# Nanobody variants against a bacterial ABM domain-containing protein

The target was a bacterial ABM domain-containing protein.

Target sequence: MVCILATLKVKKGKEELFEKIFVELSKNVREIEKGNIFYQISKDREIENTYIVMEQYIDQESVDAHGKSDHFRAAGAKLAECLDGAPVIKRLDSIS

Starting nanobody, numbered sequentially along the chain: QVQLVETGGGLVQPGGSLRLSCTASGFTDGYHQMHWVRQAPGKGLEWLSSILSYGGFISYADSVKGRFTISRDNAKNTLYLQMNSLQPDDTAVYFCARERDGGGGSILYYWGQGTQVTVSS

The two are predicted to dock like this:
């Protein structure tokens, strides 16, 4: 299985809009993507304007399908105005 | 072996446009970020723009927002930077970069050789 840990910085004052868009994205990922096992956005308790997305997929093909999906690309277009710089994306192979 | 090759640089007059290309080969993982970065004479590296594989999560530095456009063609494994309204301050070597895992939680990058862009009358 493949895991992804994404760190997103959000512009000051854009947090509510970011959260609204990303919650909708998360719902679409969980409902549409058969290869997605887990998809959770969480706010960092200590670092302001910082969110972590924890993701798990059956295989690399499922990760690629996530990146190609219309719902993911549409959300990314809406989020462009909210993000403070590029996401930091860590890709992981599950050991279990 | 992995390779990134930039093309499309050259000499252009102020106000002009150029389109840079970066062709990627030898990579086996399709889910990654790619970046455009430049280095002006005597300066450090300046990040310009990023795009996630398959065209998502586009971001720009304030210095180029509205003038530069990042895009990619997944079928050709090619990253593009359309540069409009170029000014002398845009003179630099332009590099594309792709993420790699450095192990132990580190993020490292593959780099191309760069392409020179010169904006001068």

All structures and binding outcomes here were computed, not measured.

## 1. D101I

D101I, in the binder's CDR3, likely made a poorer binder than the starting design. The aspartate had formed salt bridges with K90 and R91 on a target strand, and with isoleucine the nanobody could not be placed reliably. A hydrocarbon side chain cannot pair with those basic residues, which probably explained the loss. D101 stayed.

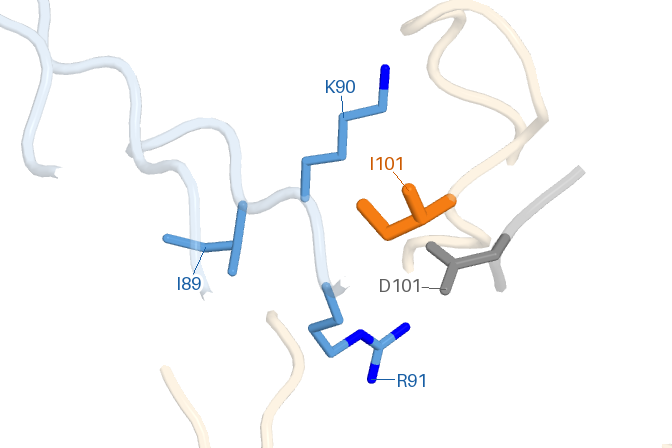
D101I beside target I89, K90 and R91, with the old side chain in gray, the new one in orange and target residues in blue. Only one of the repeated predictions is pictured each time, with dashes for its possible hydrogen bonds; only those that persist from model to model count as bonds in the text.

## 2. I107S

With I107S, also in CDR3, the target was predicted to be held about equally tightly. The isoleucine had only grazed target V88, I89 and K90, and serine made no lasting contact, although binder S59 gained a hydrogen bond to the backbone of target G85. Hydrophobic bulk seemed to matter little here, and the mutation was not kept.

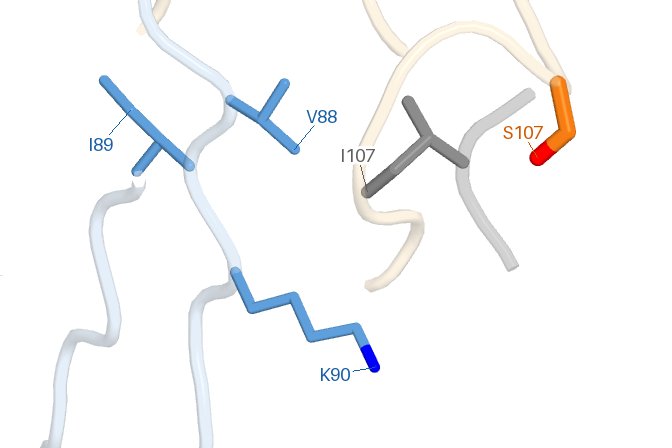
I107S near target V88, I89 and K90.

## 3. F57Y

With F57Y in CDR2, the binder ranked far above the starting design in predicted binding. Phenylalanine had lain against target F22, F72, G76, L79 and P87, a largely hydrophobic patch. Tyrosine kept F22, F72 and P87 but traded G76 and L79 for the strand residues L8 and I89. Binder L52 let go of target I89, and binder Y54 lost its backbone hydrogen bond to target R73.

No hydrogen bond appeared for the new hydroxyl, so the benefit may have come from a different seating of the loop. This candidate became the best design so far.

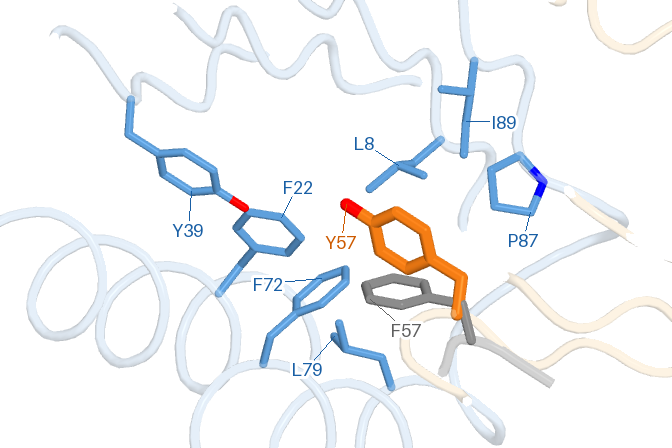
F57Y among target L8, F22, Y39, F72, L79, P87 and I89.

## 4. Y31T

Predicted affinity after Y31T stood below that of the best design so far. This CDR1 tyrosine had covered target I4 and the helix residues V63, H66 and G67, whereas threonine offered only a backbone hydrogen bond to target R91. Binder Q33 and L52 also lost their packing against target I89 and F72, respectively. Threonine was presumably too short to replace the ring, and Y31 was retained.

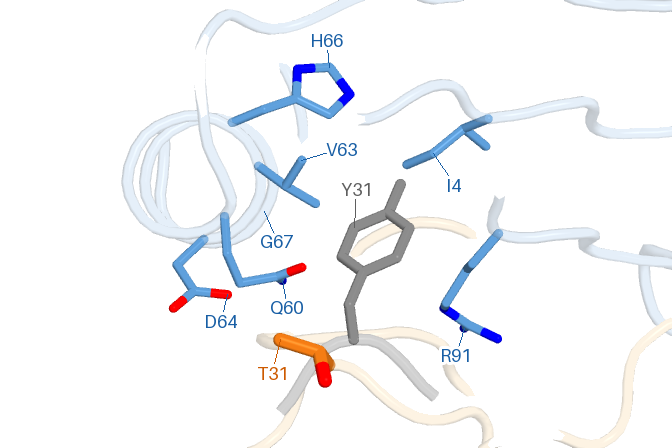
Y31T with target I4, V63, H66, G67 and R91.

## 5. G30D+H32Y

The G30D+H32Y variant's modelled grip on the target was tighter than before. In CDR1, G30 had lacked a stable partner, but aspartate formed a salt bridge with target K68, packed against K68 and D64, and made a backbone hydrogen bond to D64. Binder H32 had brushed target R91, and its replacement made no consistent contact.

The new charge pair plausibly outweighed the cost of approaching the acidic D64, but neither mutation was tested alone, so the credit could not be divided. Both were carried forward with F57Y.

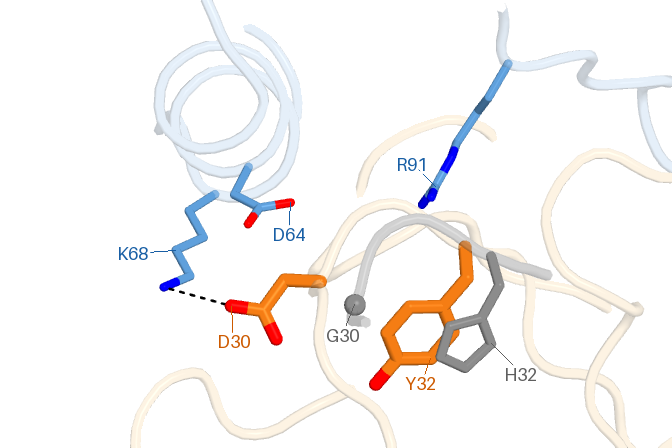
G30D+H32Y with target D64, K68 and R91.

## 6. I58T

I58T gave a much worse predicted binder. The CDR2 isoleucine had rested on A80 in a target helix, and the threonine variant yielded no trustworthy complex. Threonine keeps the beta branch but is smaller and polar, so it may have covered the alanine poorly, although such a modest contact hardly explained so large a loss. The candidate was dropped.

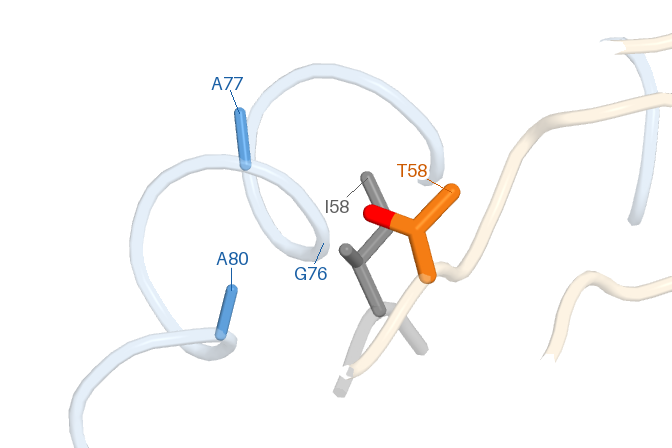
I58T beside target G76, A77 and A80.

## 7. Y57F

Y57F, which restored the original CDR2 residue, likely made a far poorer binder than the best design so far. Tyrosine had by now been contacting target L8, F22, F72, L79, L83, P87 and I89, and phenylalanine missed L8 and I89. Binder D30 also lost its salt bridge to target K68 and its packing on that helix.

New contacts elsewhere, including binder L52 with target I89, evidently did not compensate. The result agreed with candidate 3, and Y57 stayed.

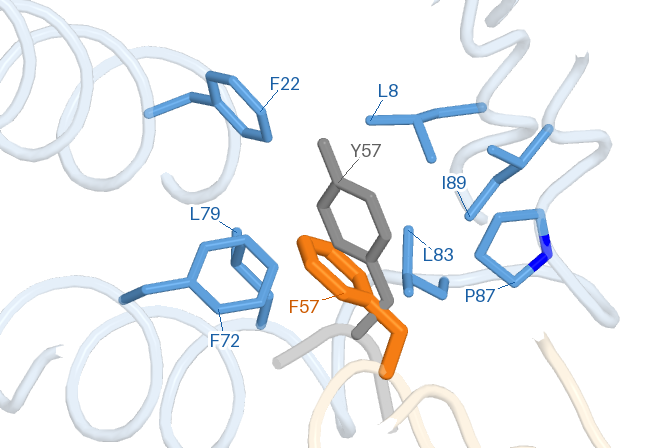
Y57F among target L8, F22, F72, L79, L83, P87 and I89.

## 8. E99F

With E99F in CDR3, the target was expected to be held about as tightly as before. Glutamate had only skimmed target P87, and phenylalanine found no regular partner. Binder R98 came near the similarly charged target R91, while binder Y57 and S59 lost packing against target L83 and G85, respectively. An aromatic ring with nothing to lie against apparently added little, and E99 was kept.

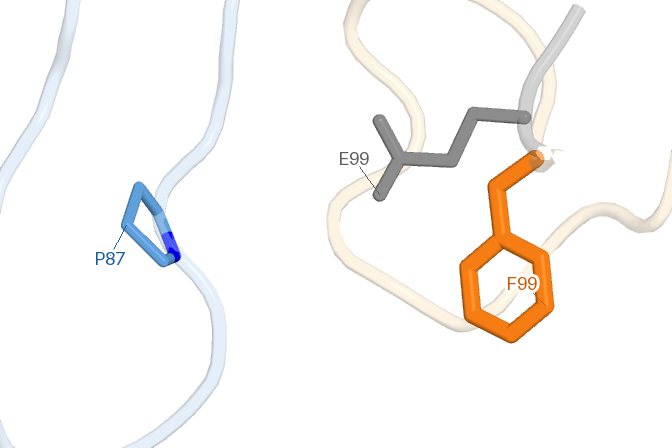
E99F near target P87.

## 9. Y57A

With Y57A, the binder likely ranked far below the best design so far. Tyrosine had spanned the hydrophobic patch around target F22, F72 and P87, and with alanine no convincing binding mode emerged. A methyl group probably left too much of that surface uncovered, and the mutation was rejected.

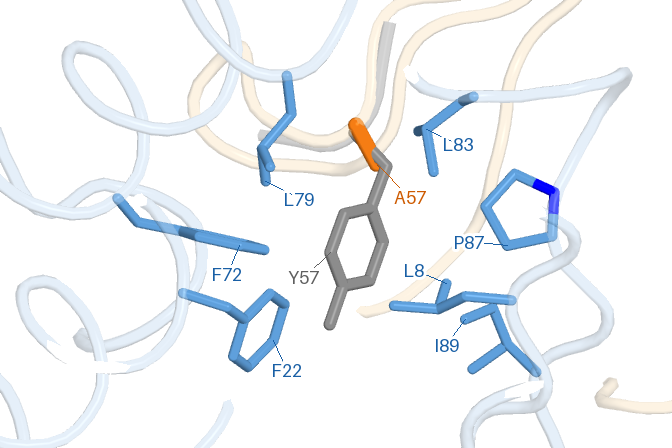
Y57A laid onto the earlier design's pose, with target L8, F22, F72, L79, L83, P87 and I89.

## 10. Y31T

Computed affinity after Y31T, now tried alongside D30 and Y32, stood below that of the best design so far. Packing against target I4, V63, H66 and G67 vanished again, as did a backbone hydrogen bond to D64, leaving the one to R91. Binder D30 lost packing against target D64 and K68, though binder Y32 picked up target R91. The altered neighbours apparently could not stand in for the ring, so Y31 remained.

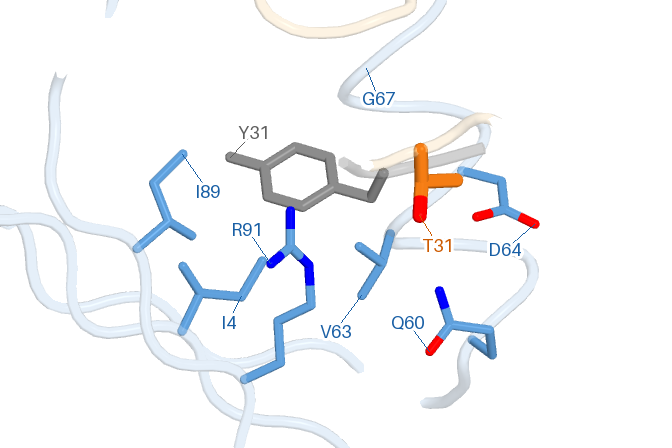
Y31T with target I4, V63, D64, G67 and R91.

## 11. Y57F+S59N

The Y57F+S59N variant's predicted grip was far looser than before. Phenylalanine again failed to reach target L8 and I89, and binder D30 again lost its salt bridge to target K68. Further along CDR2, asparagine lay against target G85 and A86 but lacked serine's hydrogen bond to the G85 backbone. Since Y57F alone had already caused a large drop, the effect of S59N was unclear. Neither was adopted.

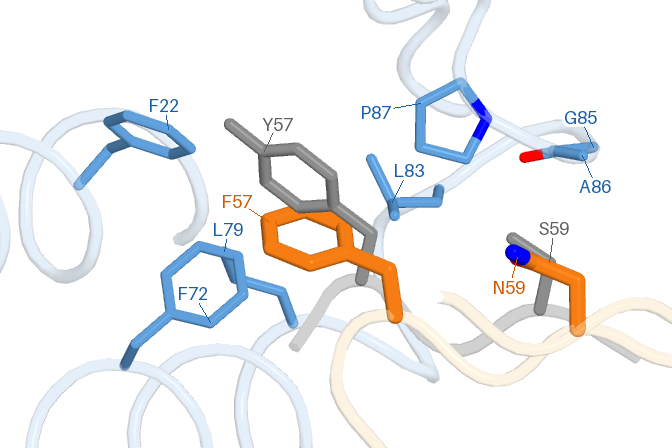
Y57F+S59N with target F22, F72, L79, L83, G85, A86 and P87.

## 12. S50R

S50R produced a much worse binder in the predictions. This CDR2 serine had made only glancing contact with target A86, and the arginine variant had no dependable placement. A long, charged side chain may have had no room beside that target loop, since a lightly contacting residue can still occupy a tight space. S50 was retained.

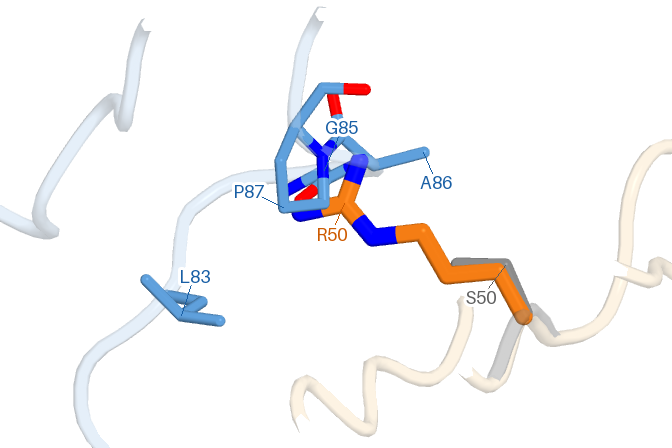
S50R laid onto the earlier design's pose, beside target L83, G85, A86 and P87.

## 13. Y57V

Y57V likely made a far poorer binder than the best design so far. Of tyrosine's partners on the target, valine kept only F72 and P87. Binder G56 gained a main-chain hydrogen bond with target G76, and binder Y31 reached target F72, but these did not rescue it. The short, beta-branched side chain seemed a poor fit for the patch, and the candidate was set aside.

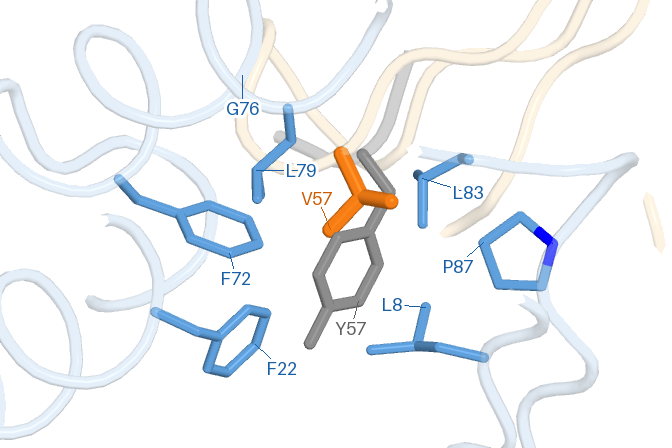
Y57V among target L8, F22, F72, G76, L79, L83 and P87.

## 14. Q33N+S59M

With Q33N+S59M, the target was predicted to be held much more weakly. In CDR1, Q33 had hydrogen-bonded to the backbone of target P87 and packed against I89, while S59 in CDR2 had bonded to the backbone of target G85. The double mutant could not be docked with confidence.

Asparagine has less reach than glutamine, and methionine lacks serine's hydroxyl, so either could have broken a link to this target loop. Both were discarded.

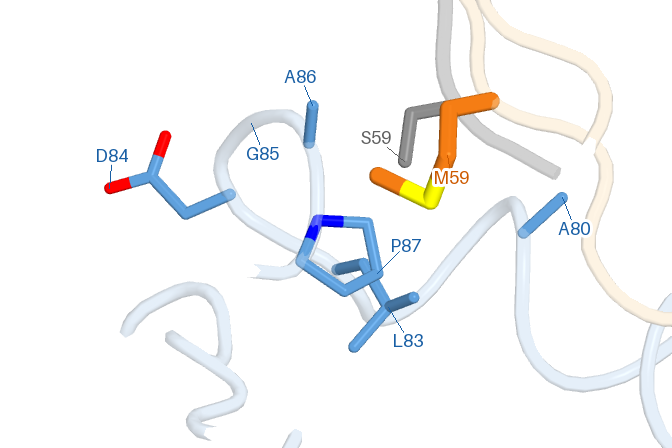
S59M beside target A80, L83, D84, G85, A86 and P87.

## 15. Y57L

With Y57L, the binder likely ranked above the best design so far. Leucine touched only target L83 and P87, so its own contacts did not explain the gain. Around it, binder Y31 reached target F72, binder S53 hydrogen-bonded to the backbone of target G67, and binder Y54 packed against target R73, while binder D30 and S59 lost some packing.

Leucine is longer than valine and less bulky than the aromatic residues, and it perhaps let the loops settle more favourably against the target helix. It was carried forward with G30D+H32Y.

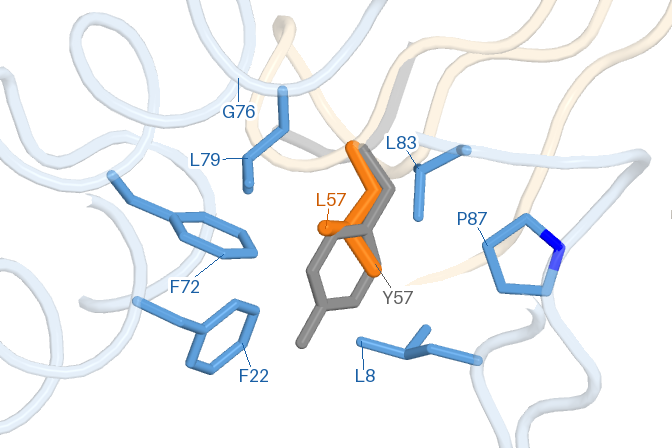
Y57L among target L8, F22, F72, G76, L79, L83 and P87.

## 16. Y31H

Predicted affinity after Y31H stood far below that of the best design so far. Histidine preserved the backbone hydrogen bond to target R91 but none of tyrosine's packing against I4, V63, H66, G67 and F72. Binder S53 also came away from target G67. Like threonine, the smaller, more polar ring seemed unable to cover this surface, and Y31 stayed.

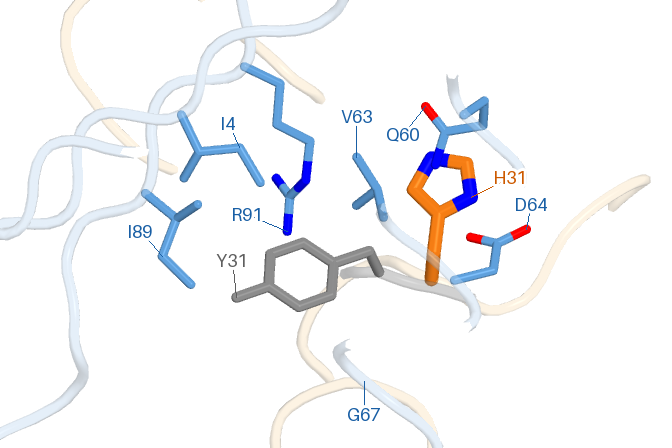
Y31H with target I4, V63, D64, G67 and R91.

## 17. S53W

The S53W variant's computed grip was much looser than before. This CDR2 serine had hydrogen-bonded to the backbone of target G67. Tryptophan gave up that bond and spread over target I4, H66, G67 and F72, a surface already used by binder Y31. Y31 lost H66, and binder D30 lost its salt bridge to target K68, although binder D29 gained one with target R91. The indole probably competed with Y31 for space, and S53 was kept.

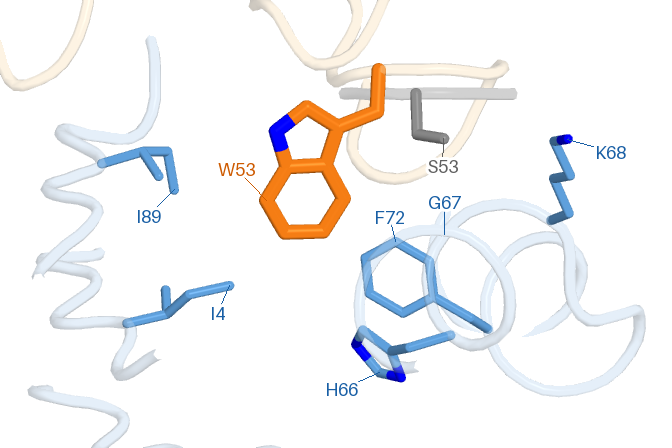
S53W with target I4, H66, G67, K68, F72 and I89.

## 18. G56A

G56A gave a far worse predicted binder. The CDR2 glycine had shared a main-chain hydrogen bond with target G76, whereas alanine packed against target F72. The links from binder S53 to target G67 and from binder D30 to target K68 also disappeared, despite some new contacts elsewhere. The added methyl may have prevented a close approach to the helix or strained the loop, so G56 remained.

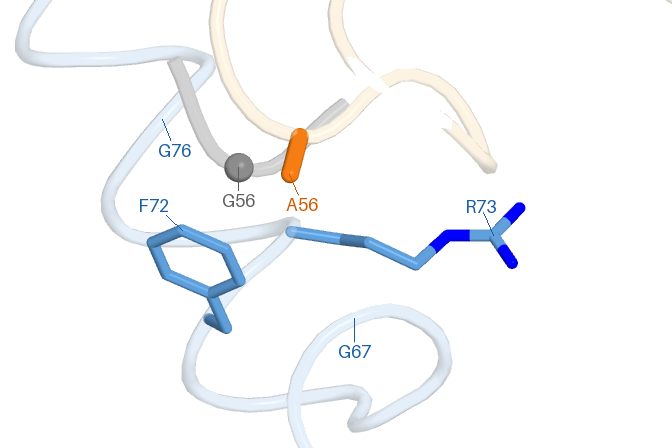
G56A beside target G67, F72, R73 and G76.

## The best design and what the target favors

Candidate 15 was the best design overall. It carried G30D+H32Y+F57L relative to the start, ranked far above it in predicted binding, and had a confidently modelled interface.

Final sequence: QVQLVETGGGLVQPGGSLRLSCTASGFTDDYYQMHWVRQAPGKGLEWLSSILSYGGLISYADSVKGRFTISRDNAKNTLYLQMNSLQPDDTAVYFCARERDGGGGSILYYWGQGTQVTVSS

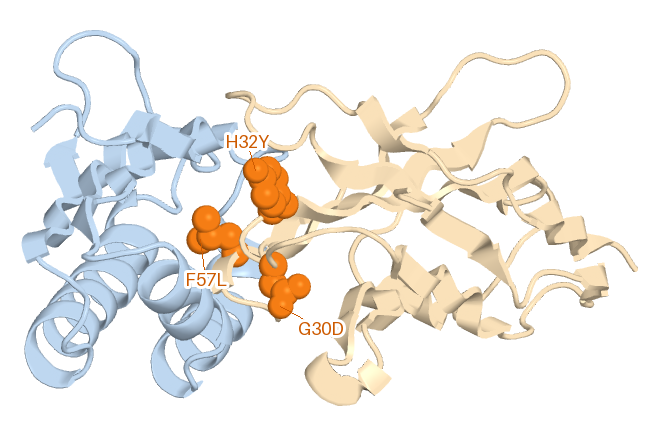
The final complex, with the target in pale blue, the binder in pale orange and the side chains that differ from the start as orange spheres.

The predictions favored a closely fitted CDR2. At binder position 57, leucine did best against target L83 and P87, followed by tyrosine, with phenylalanine, valine and alanine far behind, which suggested that shape mattered more than the extent of contact. Nearby, they preferred small serines at 50 and 53, glycine at 56 against target G76, and hydrophobic isoleucine at 58 against target A80.

In CDR1, they favored tyrosine at 31 over the surface around target I4 and V63, together with the D30 and Y32 pair, in which the aspartate met target K68. Binder Q33 and S59 supplied hydrogen bonds to the target's loop backbone, though their separate contributions were unresolved. In CDR3, aspartate was preferred to isoleucine at 101, where it initially paired with target K90 and R91, while positions 99 and 107 tolerated the mutations tried.

The predictions argued against shrinking binder Y31, adding bulk at 50, 53 or 56, putting a smaller polar residue at 58, or replacing the acid at 101 with a hydrophobic side chain.